# Nanobody variants against a RelE/StbE family toxin

A glutamate on one helix of the target met three consecutive backbone positions of the starting nanobody. The target was a RelE/StbE family mRNA interferase toxin from a type II toxin-antitoxin system of Hyphomicrobiales. Every structure here was predicted, and every binding outcome was inferred from those models rather than measured.

Target sequence: MKALRLATQFKKDLRLMQSRGLRIAKLEAIVGKLRDGLPLSPIDDDHPLKGPWQSYRCCHVQGDWVLIYKITPDEVLLARTGAHADIFE

Starting nanobody: EVQLVESGGGLVQPGGSLRLSCAASGFTFSRYSMGWFRQAPGQEREFVALIFPGGALTDYSDSAKGRFTISRDNAKNTVYLQMNSLKPEDTGVYFCAADKGSEFMDAIEDYAYWGQGTQVTVSS

Co-folded model of the target and the binder:
Amino acid sequence: MKALRLATQFKKDLRLMQSRGLRIAKLEAIVGKLRDGLPLSPIDDDHPLKGPWQSYRCCHVQGDWVLIYKITPDEVLLARTGAHADIFE
Amino acid sequence: EVQLVESGGGLVQPGGSLRLSCAASGFTFSRYSMGWFRQAPGQEREFVALIFPGGALTDYSDSAKGRFTISRDNAKNTVYLQMNSLKPEDTGVYFCAADKGSEFMDAIEDYAYWGQGTQVTVSS
């Protein structure tokens, strides 16, 4: 299982999503797969990002809720999470 | 009856390692986030680490990052804290705790159940 690193902004994002009453079980399941090097489900719509987010990936937790992350040989870095519009606008 | 029982504390030299365990009973362990807190004499309890129910999401205090690792085994109803590179300022009583569903899990108020603690002493 790869080490996990949480960006400061990711922690703020997560607290905001929890304060809106969103349950984190799906996010945790996705993070578990990432740490174990397992493929995500097709419904997660996992894809690479471009431009300022080059080298990062995006996947969908549910609805417009996304996770922005990066995998290196040693760790999974969680950069952002939240509504797609809030992150990319 | 809910019980959290810590073990694995002891006396260790600076730079040494300890592994704490916390055995849980009396509730559905796999549905709860778990945390480790510590308290030095005359100080407030302070957050050390937390782990979400699935074991995949974790967070640490600044003083614990890079040195401590929280983990859980839901089949054994046990949460662990691996402490490496121990320093004298890590000395204190370490408490295991189970959350009460709060949005913020790094404060004492976020936890409903507490163990009695295990002493960790780091001394040269």
């Amino acid at each position: 299982m790869k080490a996990l690193r949480l960006a400061t902004q990711f922690k703020k994002d997560l607290r905001l999503m929890q304060s809106r009453g969103l349950r984190i079980a799906k996010l945790e399941a996705i993070v578990g797969k990432l740490r174990d090097g397992l493929p995500l489900s097709p419904i997660d719509d996992d894809h690479p990002l471009k431009g300022p987010w080059q080298s990062y990936r995006c996947c969908h937790v549910q609805g417009d809720w996304v996770l922005i992350y990066k995998i290196t040989p040693d760790e999974v870095l969680l950069a952002r999470t939240g509504a797609h519009a809030d992150i990319f606008e | 009856e809910v019980q959290l029982v810590e073990s694995g504390g002891g006396l260790v030299q600076p730079g040494g390692s300890l592994r704490l365990s916390c055995a849980a009973s009396g509730f559905t362990f796999s549905r709860y986030s778990m945390g480790w807190f510590r308290q030095a004499p005359g100080q407030e309890r302070e957050f050390v680490a937390l782990i979400f129910p699935g074991g995949a999401l974790t967070d640490y205090s600044d003083s614990a990052k890079g040195r401590f690792t929280i983990s859980r085994d839901n089949a054994k109803n046990t949460v662990y804290l691996q402490m490496n590179s121990l320093k004298p300022e890590d000395t204190g009583v370490y408490f295991c705790a189970a959350d009460k569903g709060s949005e913020f899990m790094d404060a004492i108020e976020d936890y409903a159940y507490w163990g009695q603690g295990t002493q960790v002493t780091v001394s040269s």

That glutamate, E28, formed hydrogen bonds with the backbone of G54, G55 and A56 in the binder's CDR2. A56 also lay against target V31 and made a backbone hydrogen bond to target R35. Binder F52 rested on target I24, and binder L57 on target L27, E28 and V31. Binder D59 touched target L6 and formed a salt bridge with target K11.

Each mutant was made from, and compared with, the best design up to that point, called the working design.

## 1. F104Q

F104Q, in CDR3, scored far below the starting design. The phenylalanine had only grazed target R15, yet with glutamine the nanobody could not be placed reliably. The large hydrophobic ring may have mattered more than that slight contact suggested.

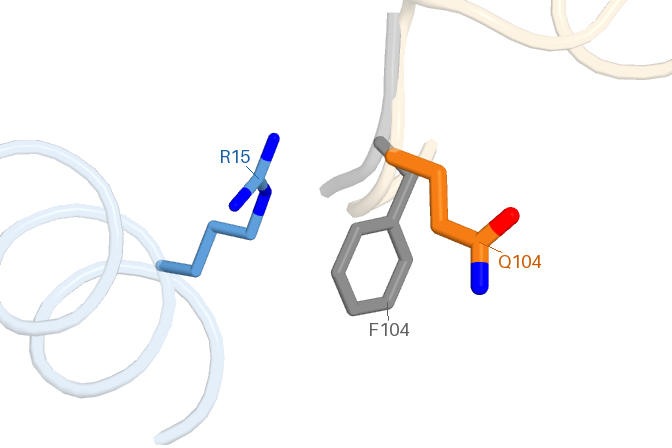
F104Q laid onto the earlier pose near target R15, with the old side chain in gray, the new one in orange and the target in blue. Each close-up shows one of several predicted models, with close polar atoms joined by dashes; the text goes by what most predictions agree on, which may be fewer bonds.

## 2. F52L

With F52L in CDR2, the modelled interface improved greatly. Phenylalanine had rested on target I24, whereas leucine reached both I24 and E28. Binder A56 also gained packing against target E28, and binder D59 against target K11. The smaller hydrophobic side chain probably let the loop settle more closely. This mutant became the working design.

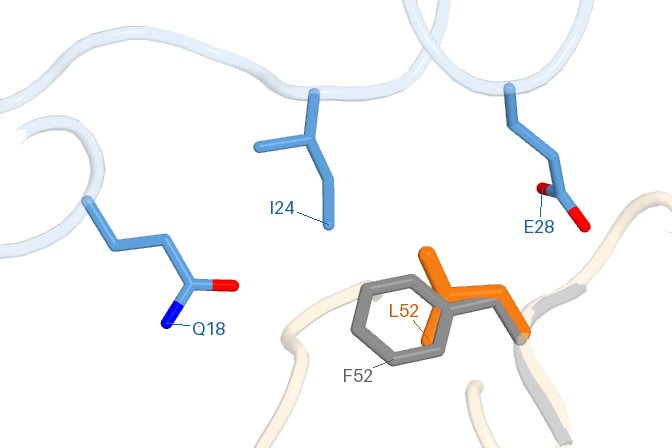
F52L with target Q18, I24 and E28.

## 3. P53N

The predicted effect of P53N in CDR2 was negative. Both proline and asparagine merely brushed target E28, so the contacts did not explain the result. Proline's rigid backbone may have helped shape the loop, and it was retained.

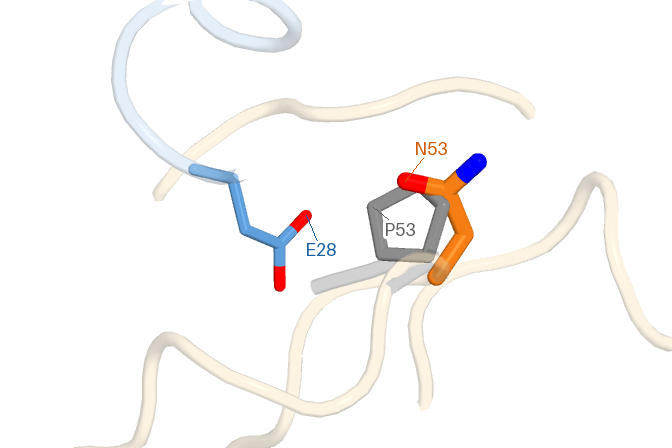
P53N beside target E28.

## 4. S102V

S102V in CDR3 brought a large predicted loss and was dropped. Serine had scarcely reached target I24. Valine made a backbone hydrogen bond to target Q18, and binder F104 traded its packing on target R15 for a backbone hydrogen bond. In CDR2, L57 lost a backbone hydrogen bond to target E28 and D59 stopped packing against target K11, suggesting a shift that spread across both loops.

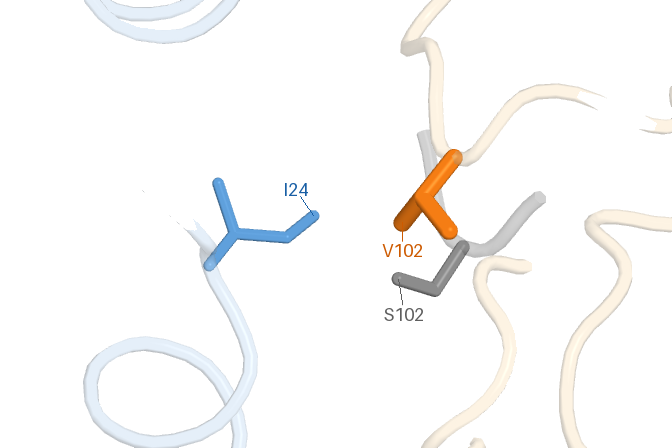
S102V near target I24.

## 5. S102Y

S102Y scored about level with the working design. Unlike serine, tyrosine lay across target I24, A25 and E28, but binder L52 lost its contact with I24. The ring may simply have taken over surface that leucine already covered. Serine stayed.

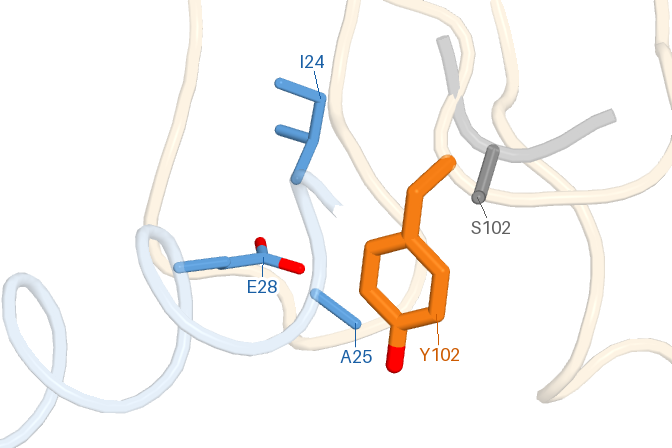
S102Y with target I24, A25 and E28.

## 6. D59S

The modelled interface deteriorated sharply with D59S in CDR2. Aspartate had sat against target L6 and K11 and paired with the lysine's positive charge. The short, neutral serine hardly reached either, and binder A56 also lost its packing on target E28. The missing salt bridge was the likely cause, and aspartate was kept.

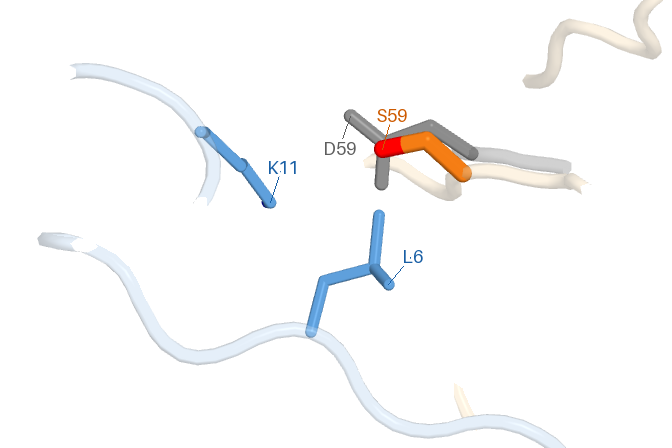
D59S facing target L6 and K11.

## 7. D59V

D59V had a strongly negative predicted effect and was set aside. Aspartate had engaged target L6 and K11, but the valine mutant gave no dependable binding arrangement to inspect. A hydrophobic side chain presumably could not replace the charge pairing with K11.

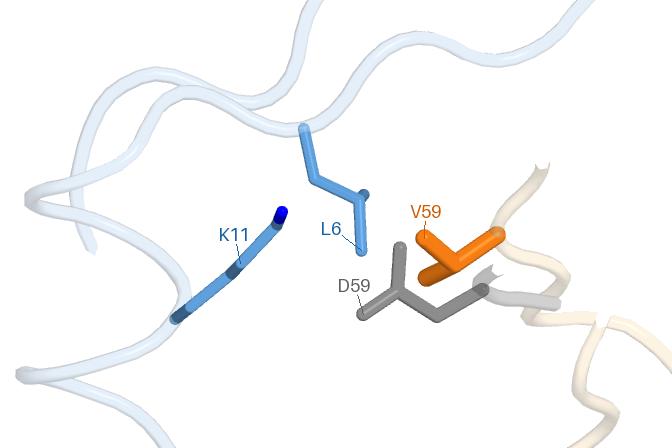
D59V with target L6 and K11.

## 8. E103L

E103L in CDR3 scored below the working design. Glutamate had only skimmed target Q18 and I24, while leucine pressed against both and made a backbone hydrogen bond to Q18. However, binder L52 lost contact with target I24, and target E28 lost both its packing with binder A56 and its hydrogen bond to the backbone of binder L57. These CDR2 losses apparently outweighed the new contacts, and glutamate remained.

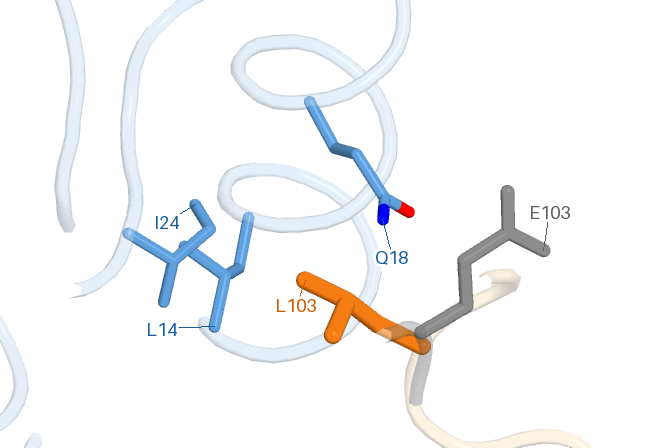
E103L with target L14, Q18 and I24, the old binder laid onto the new pose.

## 9. L57I

L57I in CDR2 gave a predicted gain and was carried forward. Leucine had touched target E28 and V31, and isoleucine added target L27, perhaps because its branching suited this hydrophobic patch. In CDR3, S102 and F104 gained backbone hydrogen bonds to target Q18 and R15, respectively. In exchange, binder positions 56 and 57 gave up their backbone hydrogen bonds to target E28, and A56 its packing there.

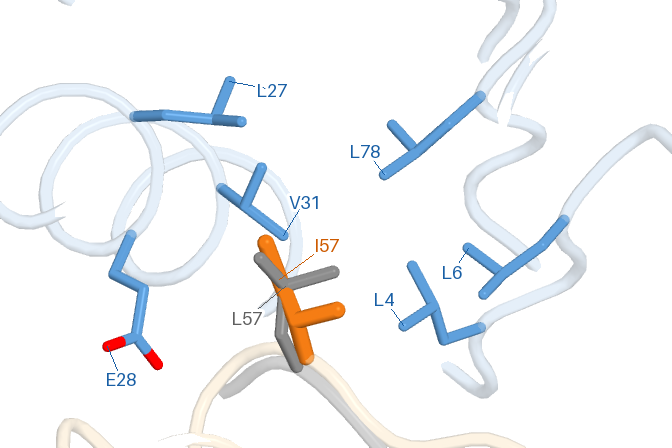
L57I among target L4, L6, L27, E28, V31 and L78.

## 10. A56R

A56R in CDR2 scored far below the working design and was not kept. Arginine preserved the backbone hydrogen bond to target R35, added one to target E28, lay against target E28 and G32, and formed a salt bridge with target D36. Binder E103 also gained contact with target I24. But alanine's packing on target V31 disappeared, as did the bond from binder S102 to target Q18. Despite its new contacts, the long side chain may have fitted poorly where a methyl group had sat.

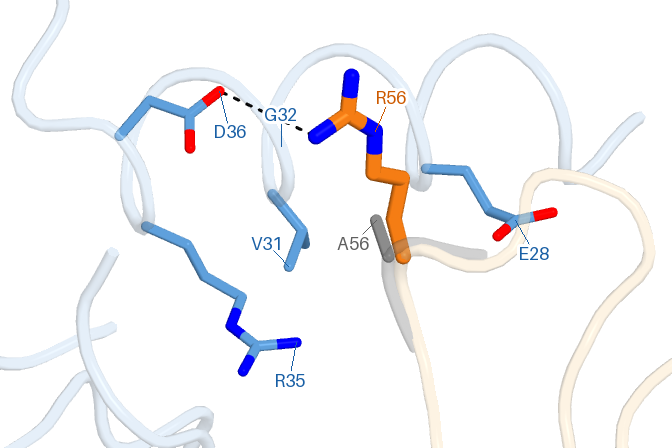
A56R with target E28, V31, G32, R35 and D36.

## 11. D99N

The predicted effect of D99N in CDR3 was positive. Neither residue touched the target consistently, but binder M105 now packed against target R15. Removing the negative charge may have altered how the loop sat, an indirect effect that the contacts could not establish. The mutation joined the working design.

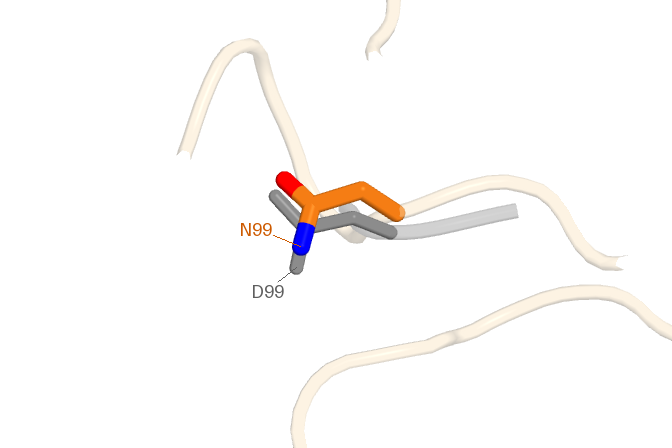
D99N, with no target residue close enough to be drawn.

## 12. L52D

A large predicted loss followed L52D in CDR2. Leucine had covered target I24 and E28, whereas aspartate left the nanobody's placement uncertain. A carboxylate probably suited neither the hydrophobic isoleucine nor the like-charged glutamate. Leucine was retained.

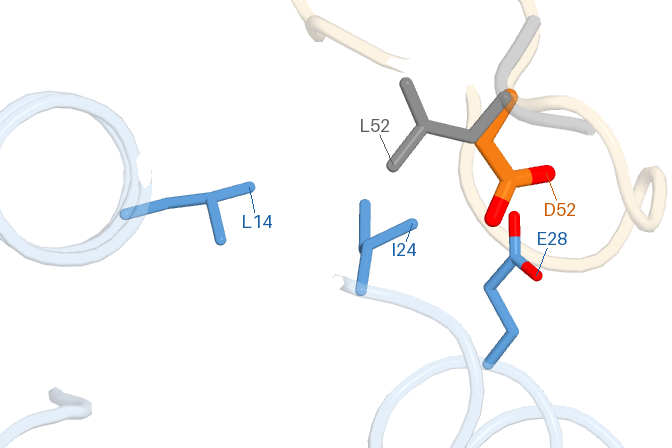
L52D near target L14, I24 and E28.

## 13. F104D

With F104D in CDR3, the modelled interface deteriorated severely. In the working design, phenylalanine by now nestled among target L6, K11, L14 and R15, with backbone hydrogen bonds to target R15 and Q18. Aspartate made only glancing contact with R15. Binder D59 lost packing on target K11 and binder S102 its bond to target Q18, although binder A56 regained packing on target E28. As with glutamine, the loss of hydrophobic bulk was the likely problem, so phenylalanine stayed.

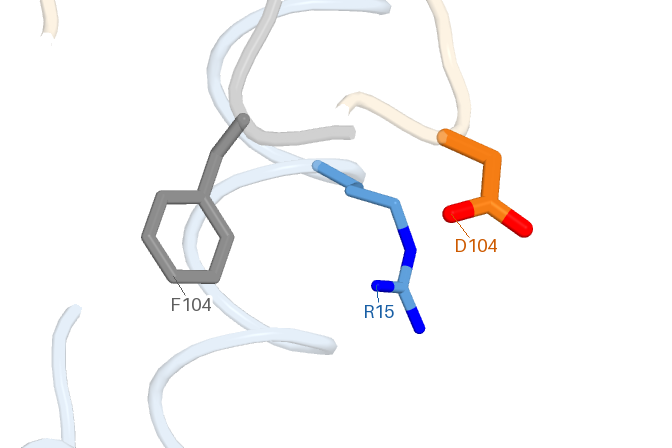
F104D beside target R15, the old binder laid onto the new pose.

## 14. D59V

D59V, now in a design that also carried L57I and D99N, again scored far below the working design and was discarded. Valine scarcely touched target L6 and K11, where aspartate had supplied packing and a salt bridge. Together with the serine result, this pointed to a need for negative charge here.

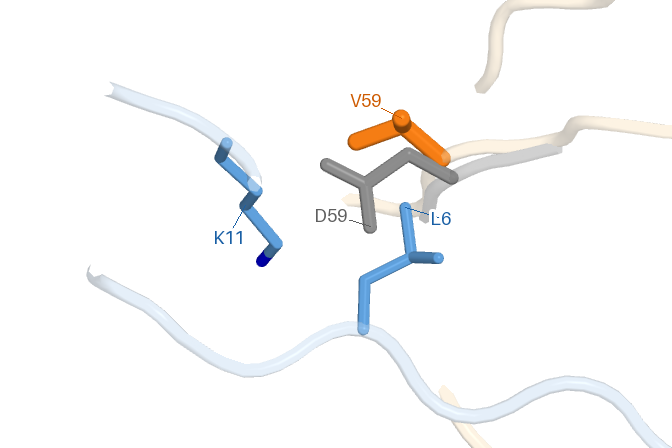
D59V opposite target L6 and K11.

## 15. A56G

A56G produced a predicted loss. Glycine made a backbone hydrogen bond to target E28 but lacked alanine's packing on target V31 and its backbone bond to target R35. Both glycine and arginine had given up V31, suggesting that alanine's methyl group fitted that spot well. Alanine was kept.

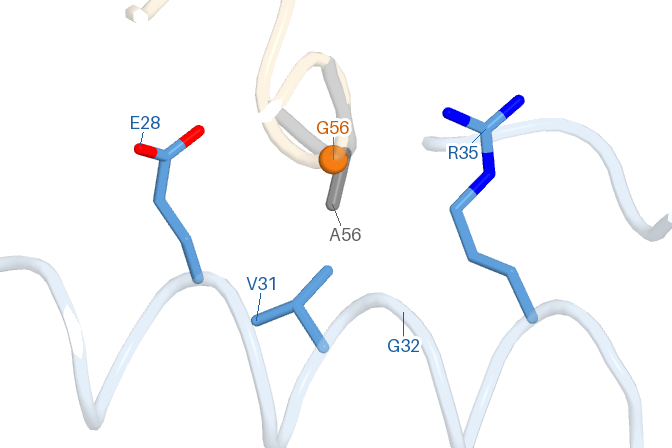
A56G with target E28, V31, G32 and R35.

## 16. T58L

The predicted effect of T58L in CDR2 was neutral. Threonine and leucine alike only brushed target L4, L6 and R35, so the added hydrophobic bulk apparently found little to rest on. The working design was unchanged.

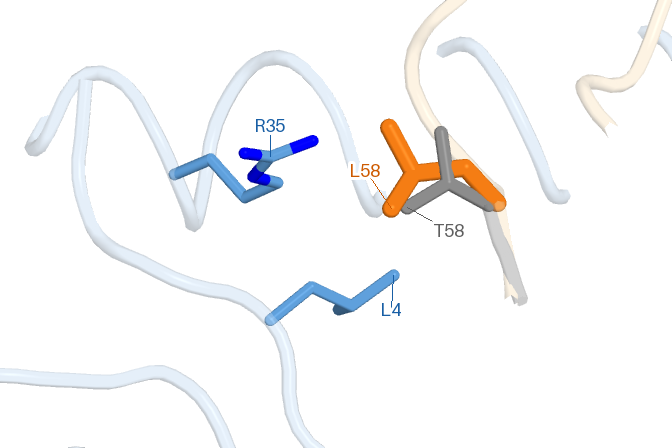
T58L near target L4 and R35.

## 17. S102T

S102T in CDR3 scored about the same as the working design and was not adopted. Threonine kept serine's backbone hydrogen bond to target Q18 and added packing on target I24. Serine, threonine and tyrosine all carry a hydroxyl that valine lacks, which might explain why they were tolerated, though no contact showed a role for it.

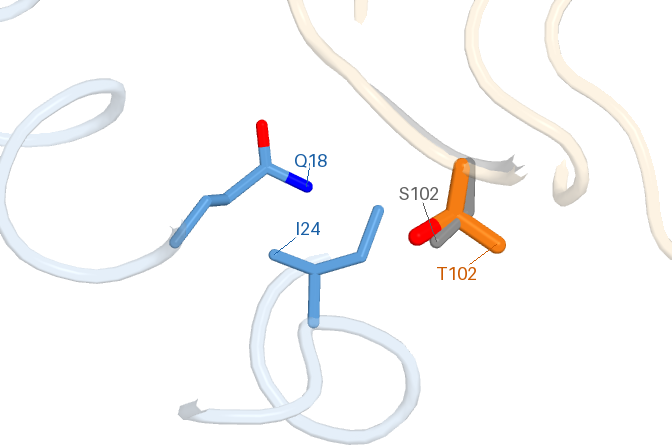
S102T with target Q18 and I24.

## The final design and what the predictions favored

The best design carried F52L, L57I and D99N. It scored far above the start, and its interface was predicted with confidence.

Final nanobody: EVQLVESGGGLVQPGGSLRLSCAASGFTFSRYSMGWFRQAPGQEREFVALILPGGAITDYSDSAKGRFTISRDNAKNTVYLQMNSLKPEDTGVYFCAANKGSEFMDAIEDYAYWGQGTQVTVSS

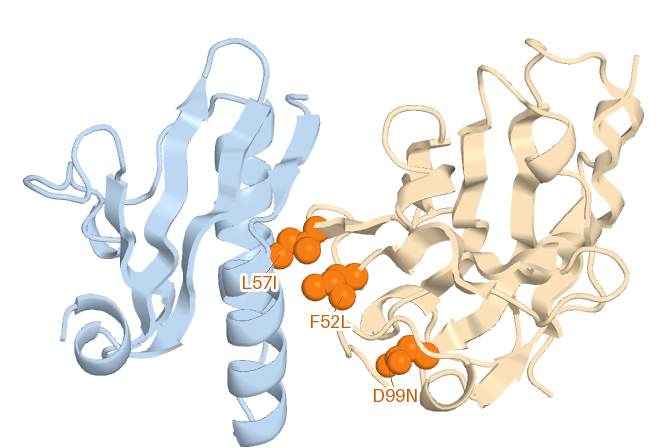
The final complex, with the target in pale blue, the binder in pale orange and the side chains that differ from the start as orange spheres.

The predictions favored a CDR2 with compact hydrophobic side chains along the target's helix: leucine at 52 against target I24 and E28, alanine at 56 against target V31, and isoleucine at 57 against target L27, E28 and V31. The loop's backbone supplied hydrogen bonds, from G54 and G55 to target E28 and from A56 to target R35. Proline was preferred to asparagine at binder position 53, and position 59 called for aspartate to pair with target K11, which also lay near the like charge of framework K65.

In CDR3, the models favored phenylalanine at 104 among target L6, K11, L14 and R15, neutral asparagine at 99, and a hydroxyl-bearing residue at 102. Binder M105 packed against target R15 and binder D106 formed a salt bridge with it, though neither was varied.

By these predictions, the binder changes to avoid were an acid at 52, a polar or acidic replacement at 104, loss of the charge at 59, arginine or glycine at 56, valine at 102 and leucine at 103. New local contacts were no guarantee of a predicted gain when they came at the expense of existing ones.